Target, the TnpV protein of Enterococcus casseliflavus: MKKQSEENMKEKNLSSDLFNDQVLTEYGIMAAEYLQANNPMTFEMKLMQGELMDYLLKKEAWAIEMEIETFKKLKKEVKEPTTINILESEQHNKNLLSQAKEITQEILLNSLPTRPMNLNQDPFST

Starting binder, a nanobody (VHH): QVQLQESGGGLVQPGGSLRLSCAASGRTLSADKTSWFRQAPGKEREFVAVAIGANQLKFYADSVQGRFTVSRDDAKNTVYLQMNSLKPEDTAVYYCAINDNSRRSLLFQYWGQGTQVTVSS

In silico complex, binder last:
Amino acid sequence: MKKQSEENMKEKNLSSDLFNDQVLTEYGIMAAEYLQANNPMTFEMKLMQGELMDYLLKKEAWAIEMEIETFKKLKKEVKEPTTINILESEQHNKNLLSQAKEITQEILLNSLPTRPMNLNQDPFST
Amino acid sequence: QVQLQESGGGLVQPGGSLRLSCAASGRTLSADKTSWFRQAPGKEREFVAVAIGANQLKFYADSVQGRFTVSRDDAKNTVYLQMNSLKPEDTAVYYCAINDNSRRSLLFQYWGQGTQVTVSS
């Protein structure tokens, strides 16, 4: 119990100490966890150099802006039906926001210095 | 197997234009997300543009918005990146990538080898 909990806390708290529960949000945490899992050497290098938190904050800020701009573009380009009620309008916006989040997550993860998960070699490692 | 081959890179003066092509073999592009990324020496890979699905909904990085246009020719199974008003900052290796929606993955599974774009006076 104690040992497993401490190990989980260490993995999470390496990332958590850096974002101290008030600095990083969902995109920043996602980036941290993905980078640590898929390129632990780079993660540890940035941590030891004191650069990791700045790096993650920039990725998070970029992702938040990307989501907002993506949502704005979706609203402009995906026409809402002209004869809808409030519930249909709310569902339409919810669908667009979900799409914006998915697109943003995809771009964020593929912009990290990691190998693609499978199928092709990462061109940046060859 | 799925293969992607970029072409159309080269040396161009600032203000010039290039059109990059990404020819796909081994799969049809019509339902996939197709994207362009770029990487300059000593820098991390950077998102450039994405075209999503059959309706080709398109998004661009702020740094290229209004200058670059992504498009697709389904008959040739090819994605294009039209780059106008090129700047020295656009110098990079450009990669195309595909996310096969049938895999329900956040990762782009297929990547090309890249094509060099150099913008220099």
């Amino acid at each position: 119990m104690k040992k497993q909990s401490e190990e989980n806390m260490k993995e999470k708290n390496l990332s958590s100490d850096l974002f101290n529960d008030q600095v990083l949000t969902e995109y920043g945490i996602m980036a941290a966890e993905y980078l640590q899992a898929n390129n632990p050497m780079t993660f540890e290098m940035k941590l030891m150099q004191g650069e990791l938190m700045d790096y993650l904050l920039k990725k998070e800020a970029w992702a938040i802006e990307m989501e907002i701009e993506t949502f704005k573009k979706l609203k402009k380009e995906v026409k809402e039906p002209t004869t809808i009620n409030i519930l249909e309008s709310e569902q339409h916006n919810k669908n667009l926001l979900s799409q914006a989040k998915e697109i943003t997550q995809e771009i964020l993860l593929n912009s990290l210095p990691t190998r693609p998960m499978n199928l092709n070699q990462d061109p940046f490692s060859t | 197997q799925v293969q992607l081959q970029e072409s159309g890179g080269g040396l161009v003066q600032p203000g010039g234009s290039l059109r990059l092509s990404c020819a796909a073999s081994g799969r049809t592009l019509s339902a996939d997300k197709t994207s362009w990324f770029r990487q300059a020496p000593g820098k991390e890979r950077e998102f450039v543009a994405v075209a999503i699905g059959a309706n080709q909904l398109k998004f661009y990085a702020d740094s290229v918005q209004g200058r670059f246009t992504v498009s697709r020719d389904d008959a040739k199974n090819t994605v294009y990146l039209q780059m106008n008003s090129l700047k020295p900052e656009d110098t990079a290796v450009y990669y195309c990538a595909i996310n096969d929606n049938s895999r329900r993955s956040l990762l782009f599974q297929y990547w090309g080898q890249g094509t060099q774009v150099t913008v220099s006076s």

The site lay mainly on two helical stretches of the target. One presented M66, T70, K73, L74 and E77, largely to the binder's CDR2. The other ran from I103 to N110 and met all three CDRs and part of the framework. There, target E106 paired with binder K33, while binder F37, F108 and W111 gathered around target N110. Residues are numbered sequentially along each chain, not by an antibody scheme.

All structures and binding outcomes here were computed from a model of the interface, not measured. Each step mutated the parent sequence, meaning the best design up to that point, and only improvements were carried forward.

## Step 1: L57F

The CDR2 mutation L57F left predicted binding about the same. Leucine had rested against target L74 and E77, and phenylalanine kept both while also reaching V78. This largely nonpolar patch appeared to accommodate a larger hydrophobic side chain without rewarding it.

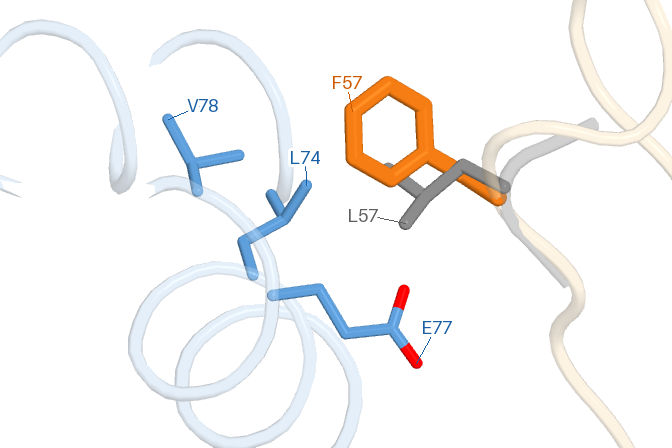
L57F is shown with the old side chain in gray, the new one in orange, and target L74, E77 and V78 in blue. The close-ups each come from a single predicted structure, whose polar contacts are dashed; the description keeps to bonds found in a majority of the models.

## Step 2: L107V

For L107V in CDR3, the predicted effect was strongly positive, and the variant became the parent sequence. Both leucine and valine lay against target Y34, so the contacts did not explain the gain. The shorter, β-branched valine may have fitted this conformation of the loop more easily.

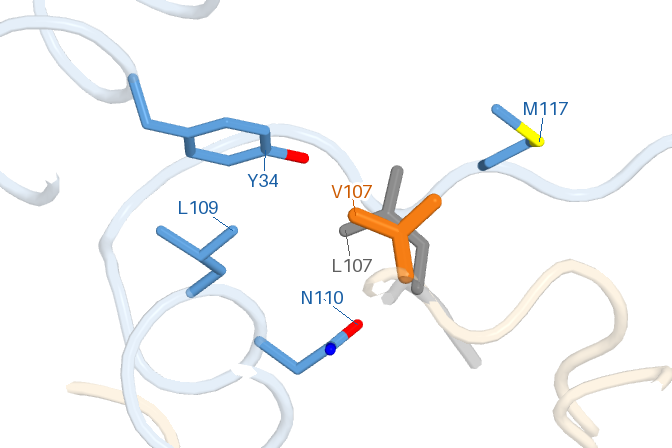
L107V is shown with target Y34, L109, N110 and M117.

## Step 3: K58A and L106P

Together, K58A in CDR2 and L106P in CDR3 were expected neither to help nor to hurt. Position 58 hydrogen-bonded to target K73 through its backbone, which alanine could do equally well. Proline at 106 stayed against target Q105 and L109 but gave up leucine's contact with E106 and its backbone hydrogen bond to N110. Elsewhere, binder V107 gained target L109 and binder F59 lost target I103, so gains and losses may have balanced.

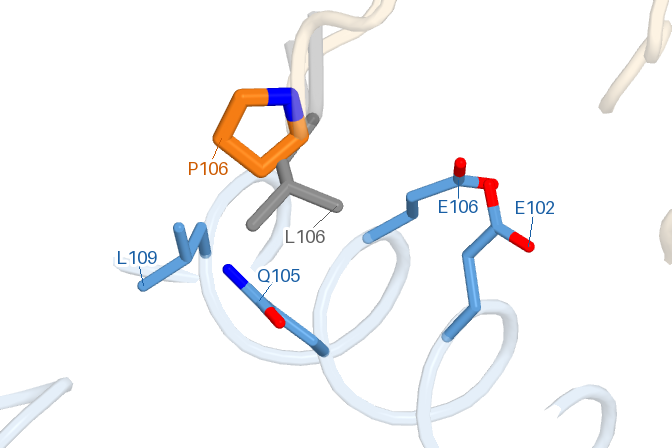
L106P is shown with target E102, Q105, E106 and L109.

## Step 4: L57N

L57N was predicted to diminish binding sharply. In the parent sequence, leucine lay against target E77, whereas asparagine formed a hydrogen bond to target Q99. Target K73 also changed partners, leaving the backbone of binder K58 for that of Y60 and a salt bridge with D62. Since phenylalanine had been tolerated, the new polar contacts seemed a poor substitute for a hydrophobic side chain at 57.

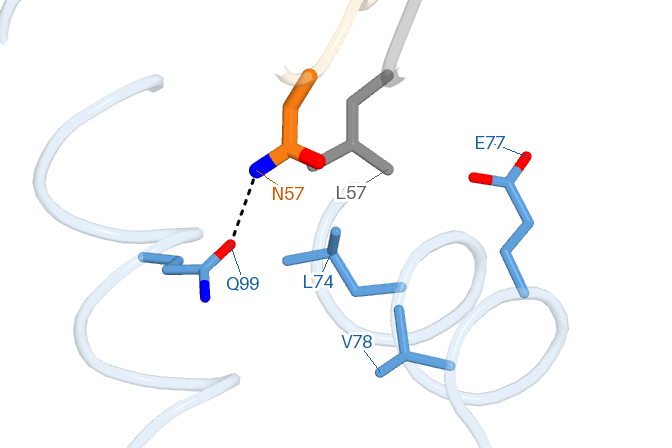
L57N is shown with target L74, E77, V78 and Q99.

## Step 5: L57K

With L57K, the predicted effect was strongly negative. Lysine could in principle have paired with target E77, which leucine had contacted, but the variant could not be placed reliably on the target. Taken together, the variants suggested that position 57 needed nonpolar bulk near target L74 and V78 more than a complementary charge.

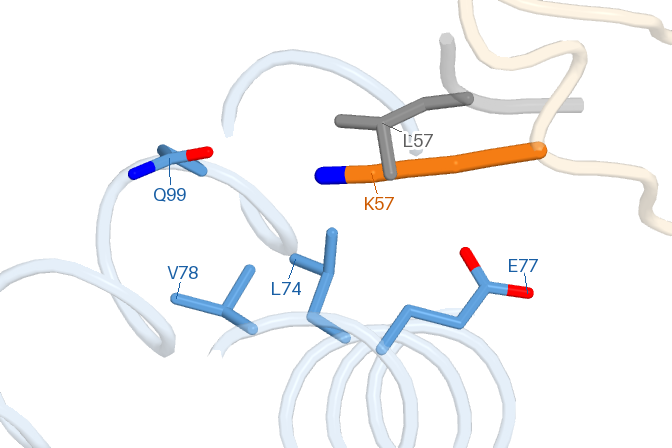
L57K is shown with target L74, E77, V78 and Q99.

## Step 6: L106P and V107L

The CDR3 pair L106P and V107L was expected to hurt binding. Proline retained target Q105, E106 and the backbone hydrogen bond to N110 but lost L109, while residue 107 remained on target Y34. Binder F59 moved from target L74 and I103 to M66, and binder E44 gained a salt bridge with target K46. Because V107L undid the favorable mutation of step 2, it was a plausible cause, although proline may have contributed.

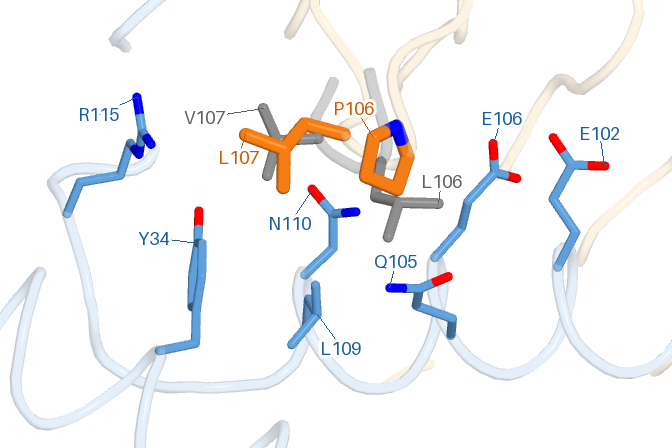
L106P and V107L are shown with target residues including Y34, Q105, E106, L109 and N110.

## Step 7: Q109R

Q109R, in CDR3, was predicted to diminish binding greatly. Glutamine had rested on target L119, with a hydrogen bond joining their backbones, whereas arginine only grazed target Q121. Contacts of binder F59 with target I103 and of binder L106 with target E106 also disappeared. The longer, charged side chain may have kept the target loop from lying close to CDR3.

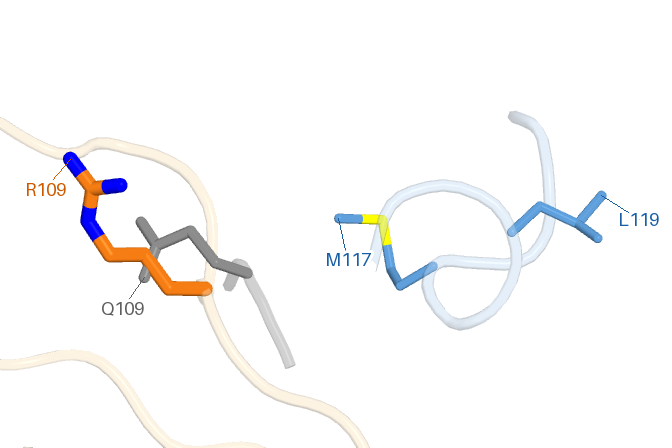
Q109R is shown with target M117 and L119.

## Step 8: N99K and V107L

Combining N99K and V107L in CDR3 was predicted to boost binding, and this variant became the parent sequence. Asparagine had hydrogen-bonded to target E106. Lysine instead lay along that glutamate and formed a salt bridge, joining binder K33 there. Residue 107 moved from target Y34 to F124, binder R45 and Y95 gained target M117, and binder F108 gained target I107.

Because V107L restored the original leucine, the variant differed from the starting binder only by N99K. Its advantage over the start therefore belonged to the lysine, probably through better charge pairing with target E106.

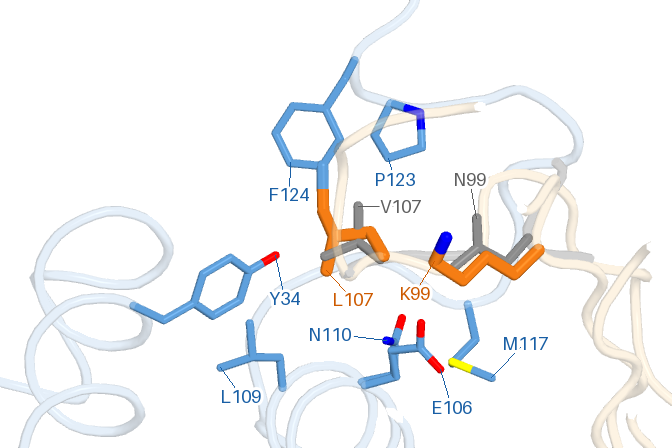
N99K and V107L are shown with target residues including Y34, E106, M117 and F124.

## Step 9: I52K

I52K in CDR2 had an essentially neutral predicted effect. Lysine preserved isoleucine's contact with target I103, presumably through its aliphatic stem, and added packing and a hydrogen bond with target Q99. Meanwhile, binder R45 and Y95 lost target M117, and R45 lost its hydrogen bond to the backbone of target R115.

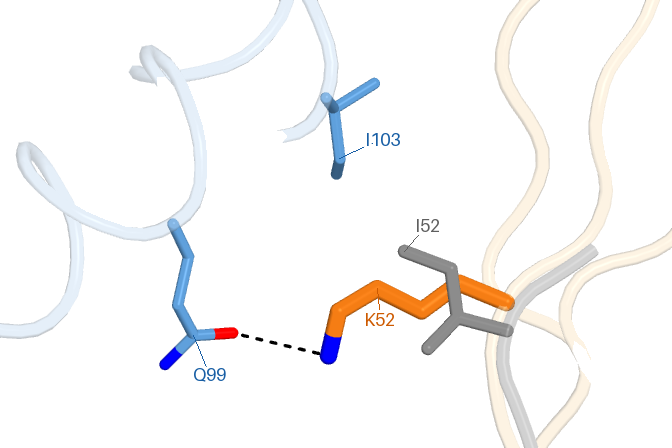
I52K is shown with target Q99 and I103.

## Step 10: I52V and L106P

Pairing I52V in CDR2 with L106P in CDR3 made little difference to predicted binding. Valine still reached target I103, and proline kept leucine's contacts with target Q105, E106, L109 and N110. Binder K33 gained a salt bridge with target E102, while binder R45 lost target R115 and M117. Smaller nonpolar residues appeared adequate at both positions.

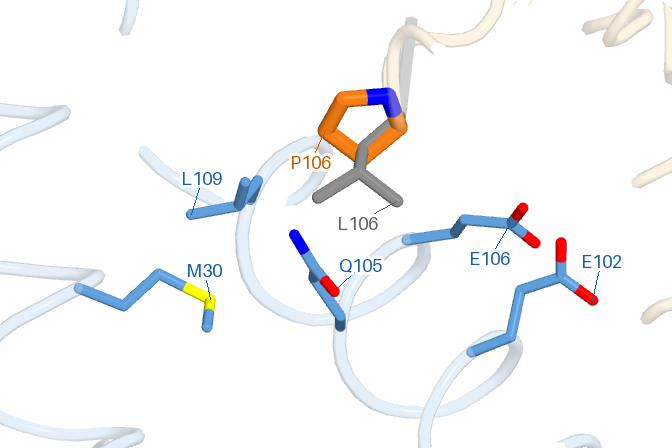
L106P is shown with target M30, E102, Q105, E106 and L109.

## Step 11: F108K and Y110F

The CDR3 mutations F108K and Y110F were expected to hurt binding severely. F108 had sat against target I107 and N110, with a backbone hydrogen bond to the latter, and Y110 had brushed target N120. Neither replacement held a stable contact. The binder shifted, its Q109 bonding to target N110 and its E44 losing target Y55, K59 and P113. Putting a charge in place of the well-packed ring at 108 seemed the likelier cause, but neither mutation was tested alone.

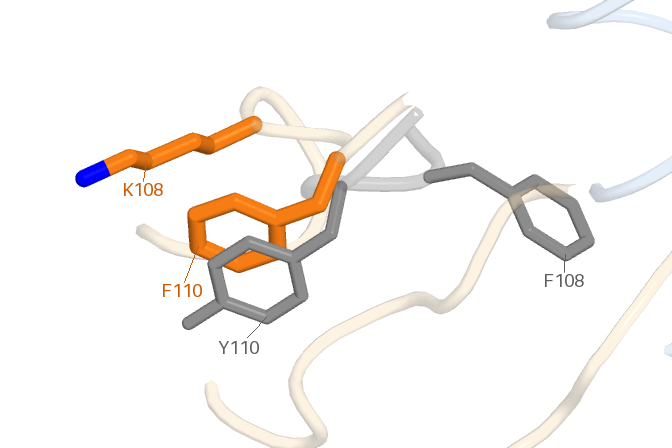
F108K and Y110F are shown with the old binder laid onto the new pose.

## Step 12: N55E

N55E in CDR2 left predicted binding essentially unchanged. Neither asparagine nor glutamate made a lasting contact with the target, so the added charge probably faced solvent.

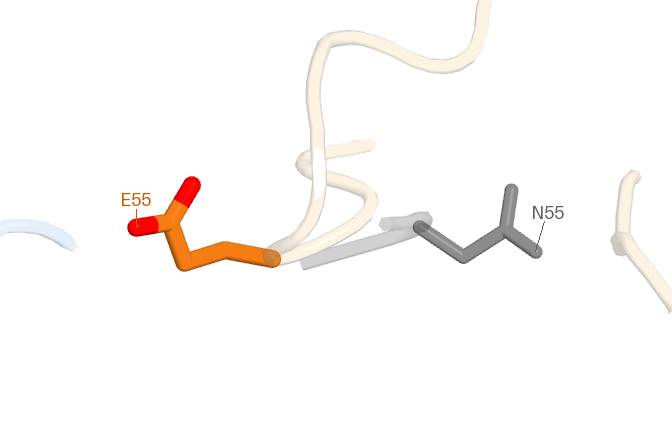
N55E is shown with the old binder laid onto the new pose.

## Step 13: Q56A

For Q56A, also in CDR2, the predicted effect was negligible. Neither residue engaged the target consistently. The binder shifted, and its R45 and Y95 lost their contacts with the target loop at R115 and M117, which suggested that those contacts were dispensable.

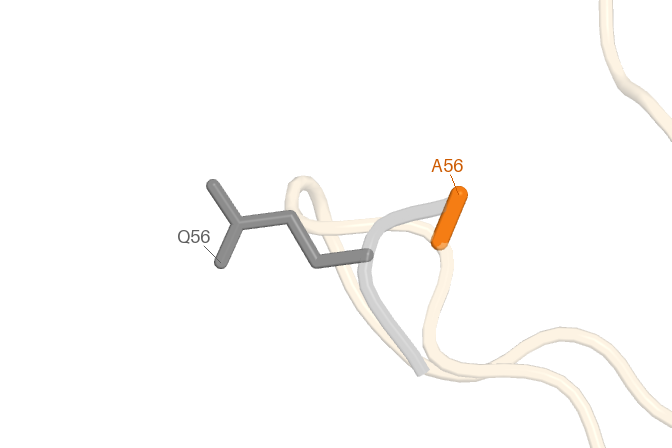
Q56A is shown in close-up, with no target residue near enough to be drawn.

## Step 14: R103S

R103S in CDR3 was expected to leave binding much as it was. Arginine had only skimmed target F124 and S125, and serine made no stable contact. Although the pose moved and binder R45 lost its bond to target R115, the long side chain at 103 appeared to contribute little.

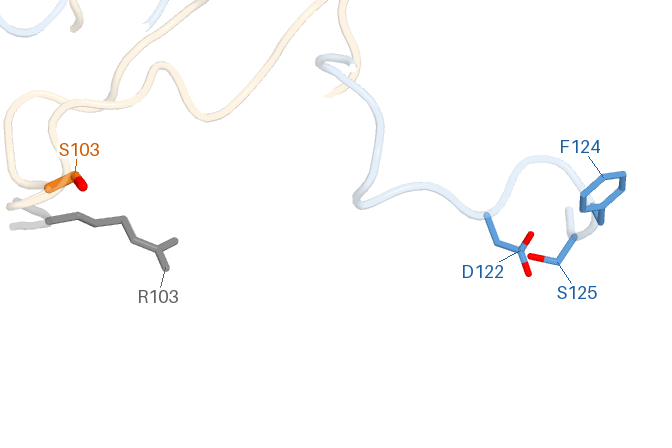
R103S is shown with target D122, F124 and S125.

## Step 15: K33Y

The CDR1 mutation K33Y had a strongly negative predicted effect. Lysine had lain against target E106 in a salt bridge, and with tyrosine no dependable binding arrangement emerged. A bulky, neutral ring was probably a poor match for this acidic surface, even with binder K99 still present.

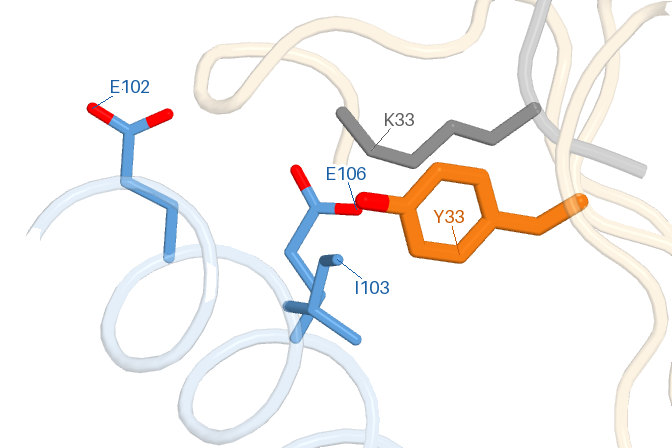
K33Y is shown with target E102, I103 and E106.

## Step 16: F59Y and F108Y

F59Y in CDR2 and F108Y in CDR3 were together predicted to diminish binding steeply. F59 had covered target T70, K73 and L74, and F108 had covered target I107 and N110, but the variant's placement was too uncertain to assign contacts. Each mutation added a hydroxyl, which can be costly to bury without space or a hydrogen-bond partner. Either or both could have been responsible.

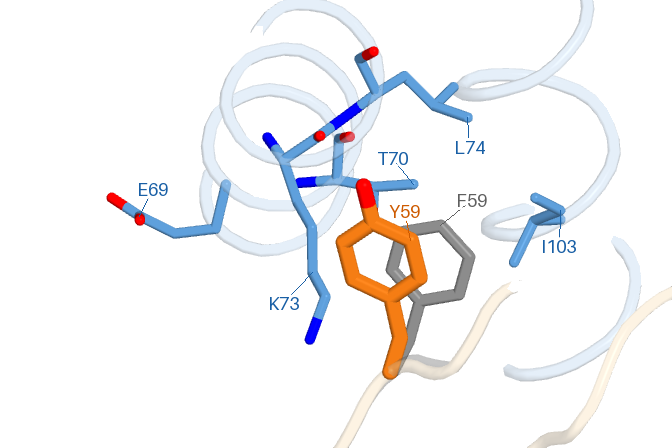
F59Y is shown with target E69, T70, K73, L74 and I103, with the variant laid onto the earlier design's pose.

## Step 17: F59T

With F59T, predicted binding held about level. Threonine made only glancing contact with target M66, T70 and K73, in place of the ring's packing on T70, K73 and L74. Binder F37, F47 and L57 gained target I107, W62 and K73, respectively, while binder R45 lost its bond to target R115. The added packing may have compensated for the missing ring.

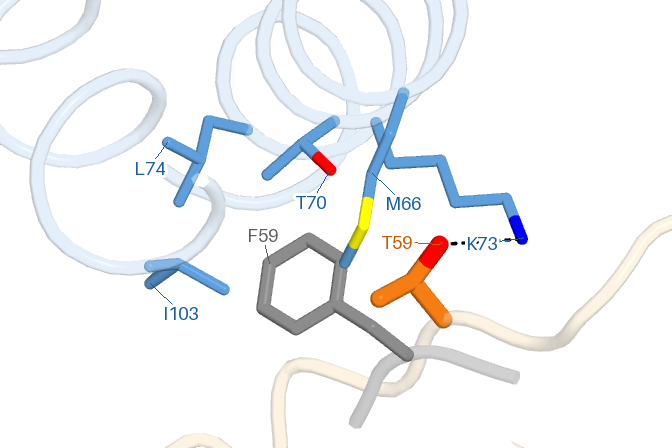
F59T is shown with target M66, T70, K73, L74 and I103.

## Step 18: F59T and Y110P

When F59T was combined with Y110P in CDR3, the predicted effect was negative. Residue 59 exchanged target T70, K73 and L74 for M66, and proline lost tyrosine's slight contact with target N120. Binder R45, K58 and Y95 also lost target R115, K73 and M117, respectively. Since F59T alone had been neutral, the decline pointed to Y110P, at least in this pairing. Proline may have distorted the backbone at the base of CDR3.

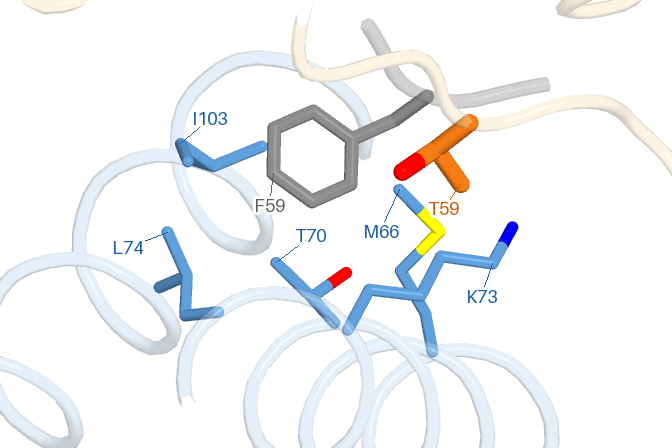
F59T is shown with target M66, T70, K73, L74 and I103.

## The resulting design

The best design was the parent sequence established in step 8: QVQLQESGGGLVQPGGSLRLSCAASGRTLSADKTSWFRQAPGKEREFVAVAIGANQLKFYADSVQGRFTVSRDDAKNTVYLQMNSLKPEDTAVYYCAIKDNSRRSLLFQYWGQGTQVTVSS

It was predicted to bind far better than the starting nanobody. Its only net mutation was N99K, since L107V had been adopted and later reversed.

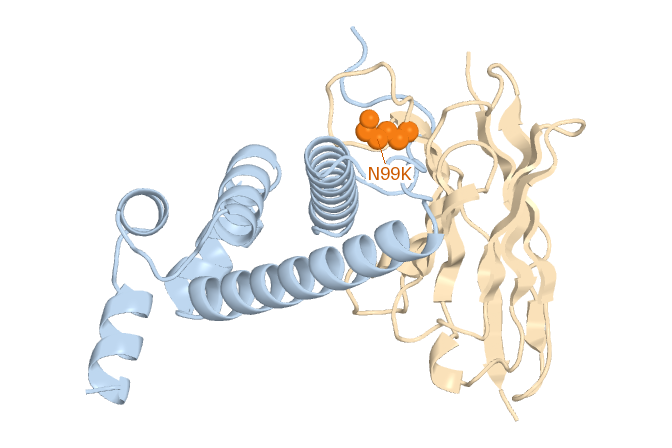
The whole final complex is shown with the target in pale blue, the binder in pale orange and the N99K side chain as orange spheres.

## What the predictions favored

The predictions favored lysines at binder positions 33 and 99, both paired with target E106, and a hydrophobic leucine or phenylalanine at 57. The best design also enclosed target N110 with binder F37, F108 and W111, supported by backbone hydrogen bonds from binder residues 106 and 108. In the framework, E44 and R45 supplied polar contacts, and F47 covered target M66 and I107, although none of these was mutated. Glutamine was preferred to arginine at binder 109. Valine was preferred to leucine at 107 alongside N99 but was never tried with K99.

Binder positions 52, 55, 56, 58 and 103 tolerated the substitutions tried, 59 accepted threonine, and 106 accepted proline in some combinations, all without predicted gain. The changes to avoid were a polar or charged residue at 57, tyrosine in place of the charge at 33, and arginine at 109. The predictions also disfavored F108K with Y110F, F59Y with F108Y, and F59T with Y110P, which argued for keeping phenylalanine at 108 and avoiding proline at 110.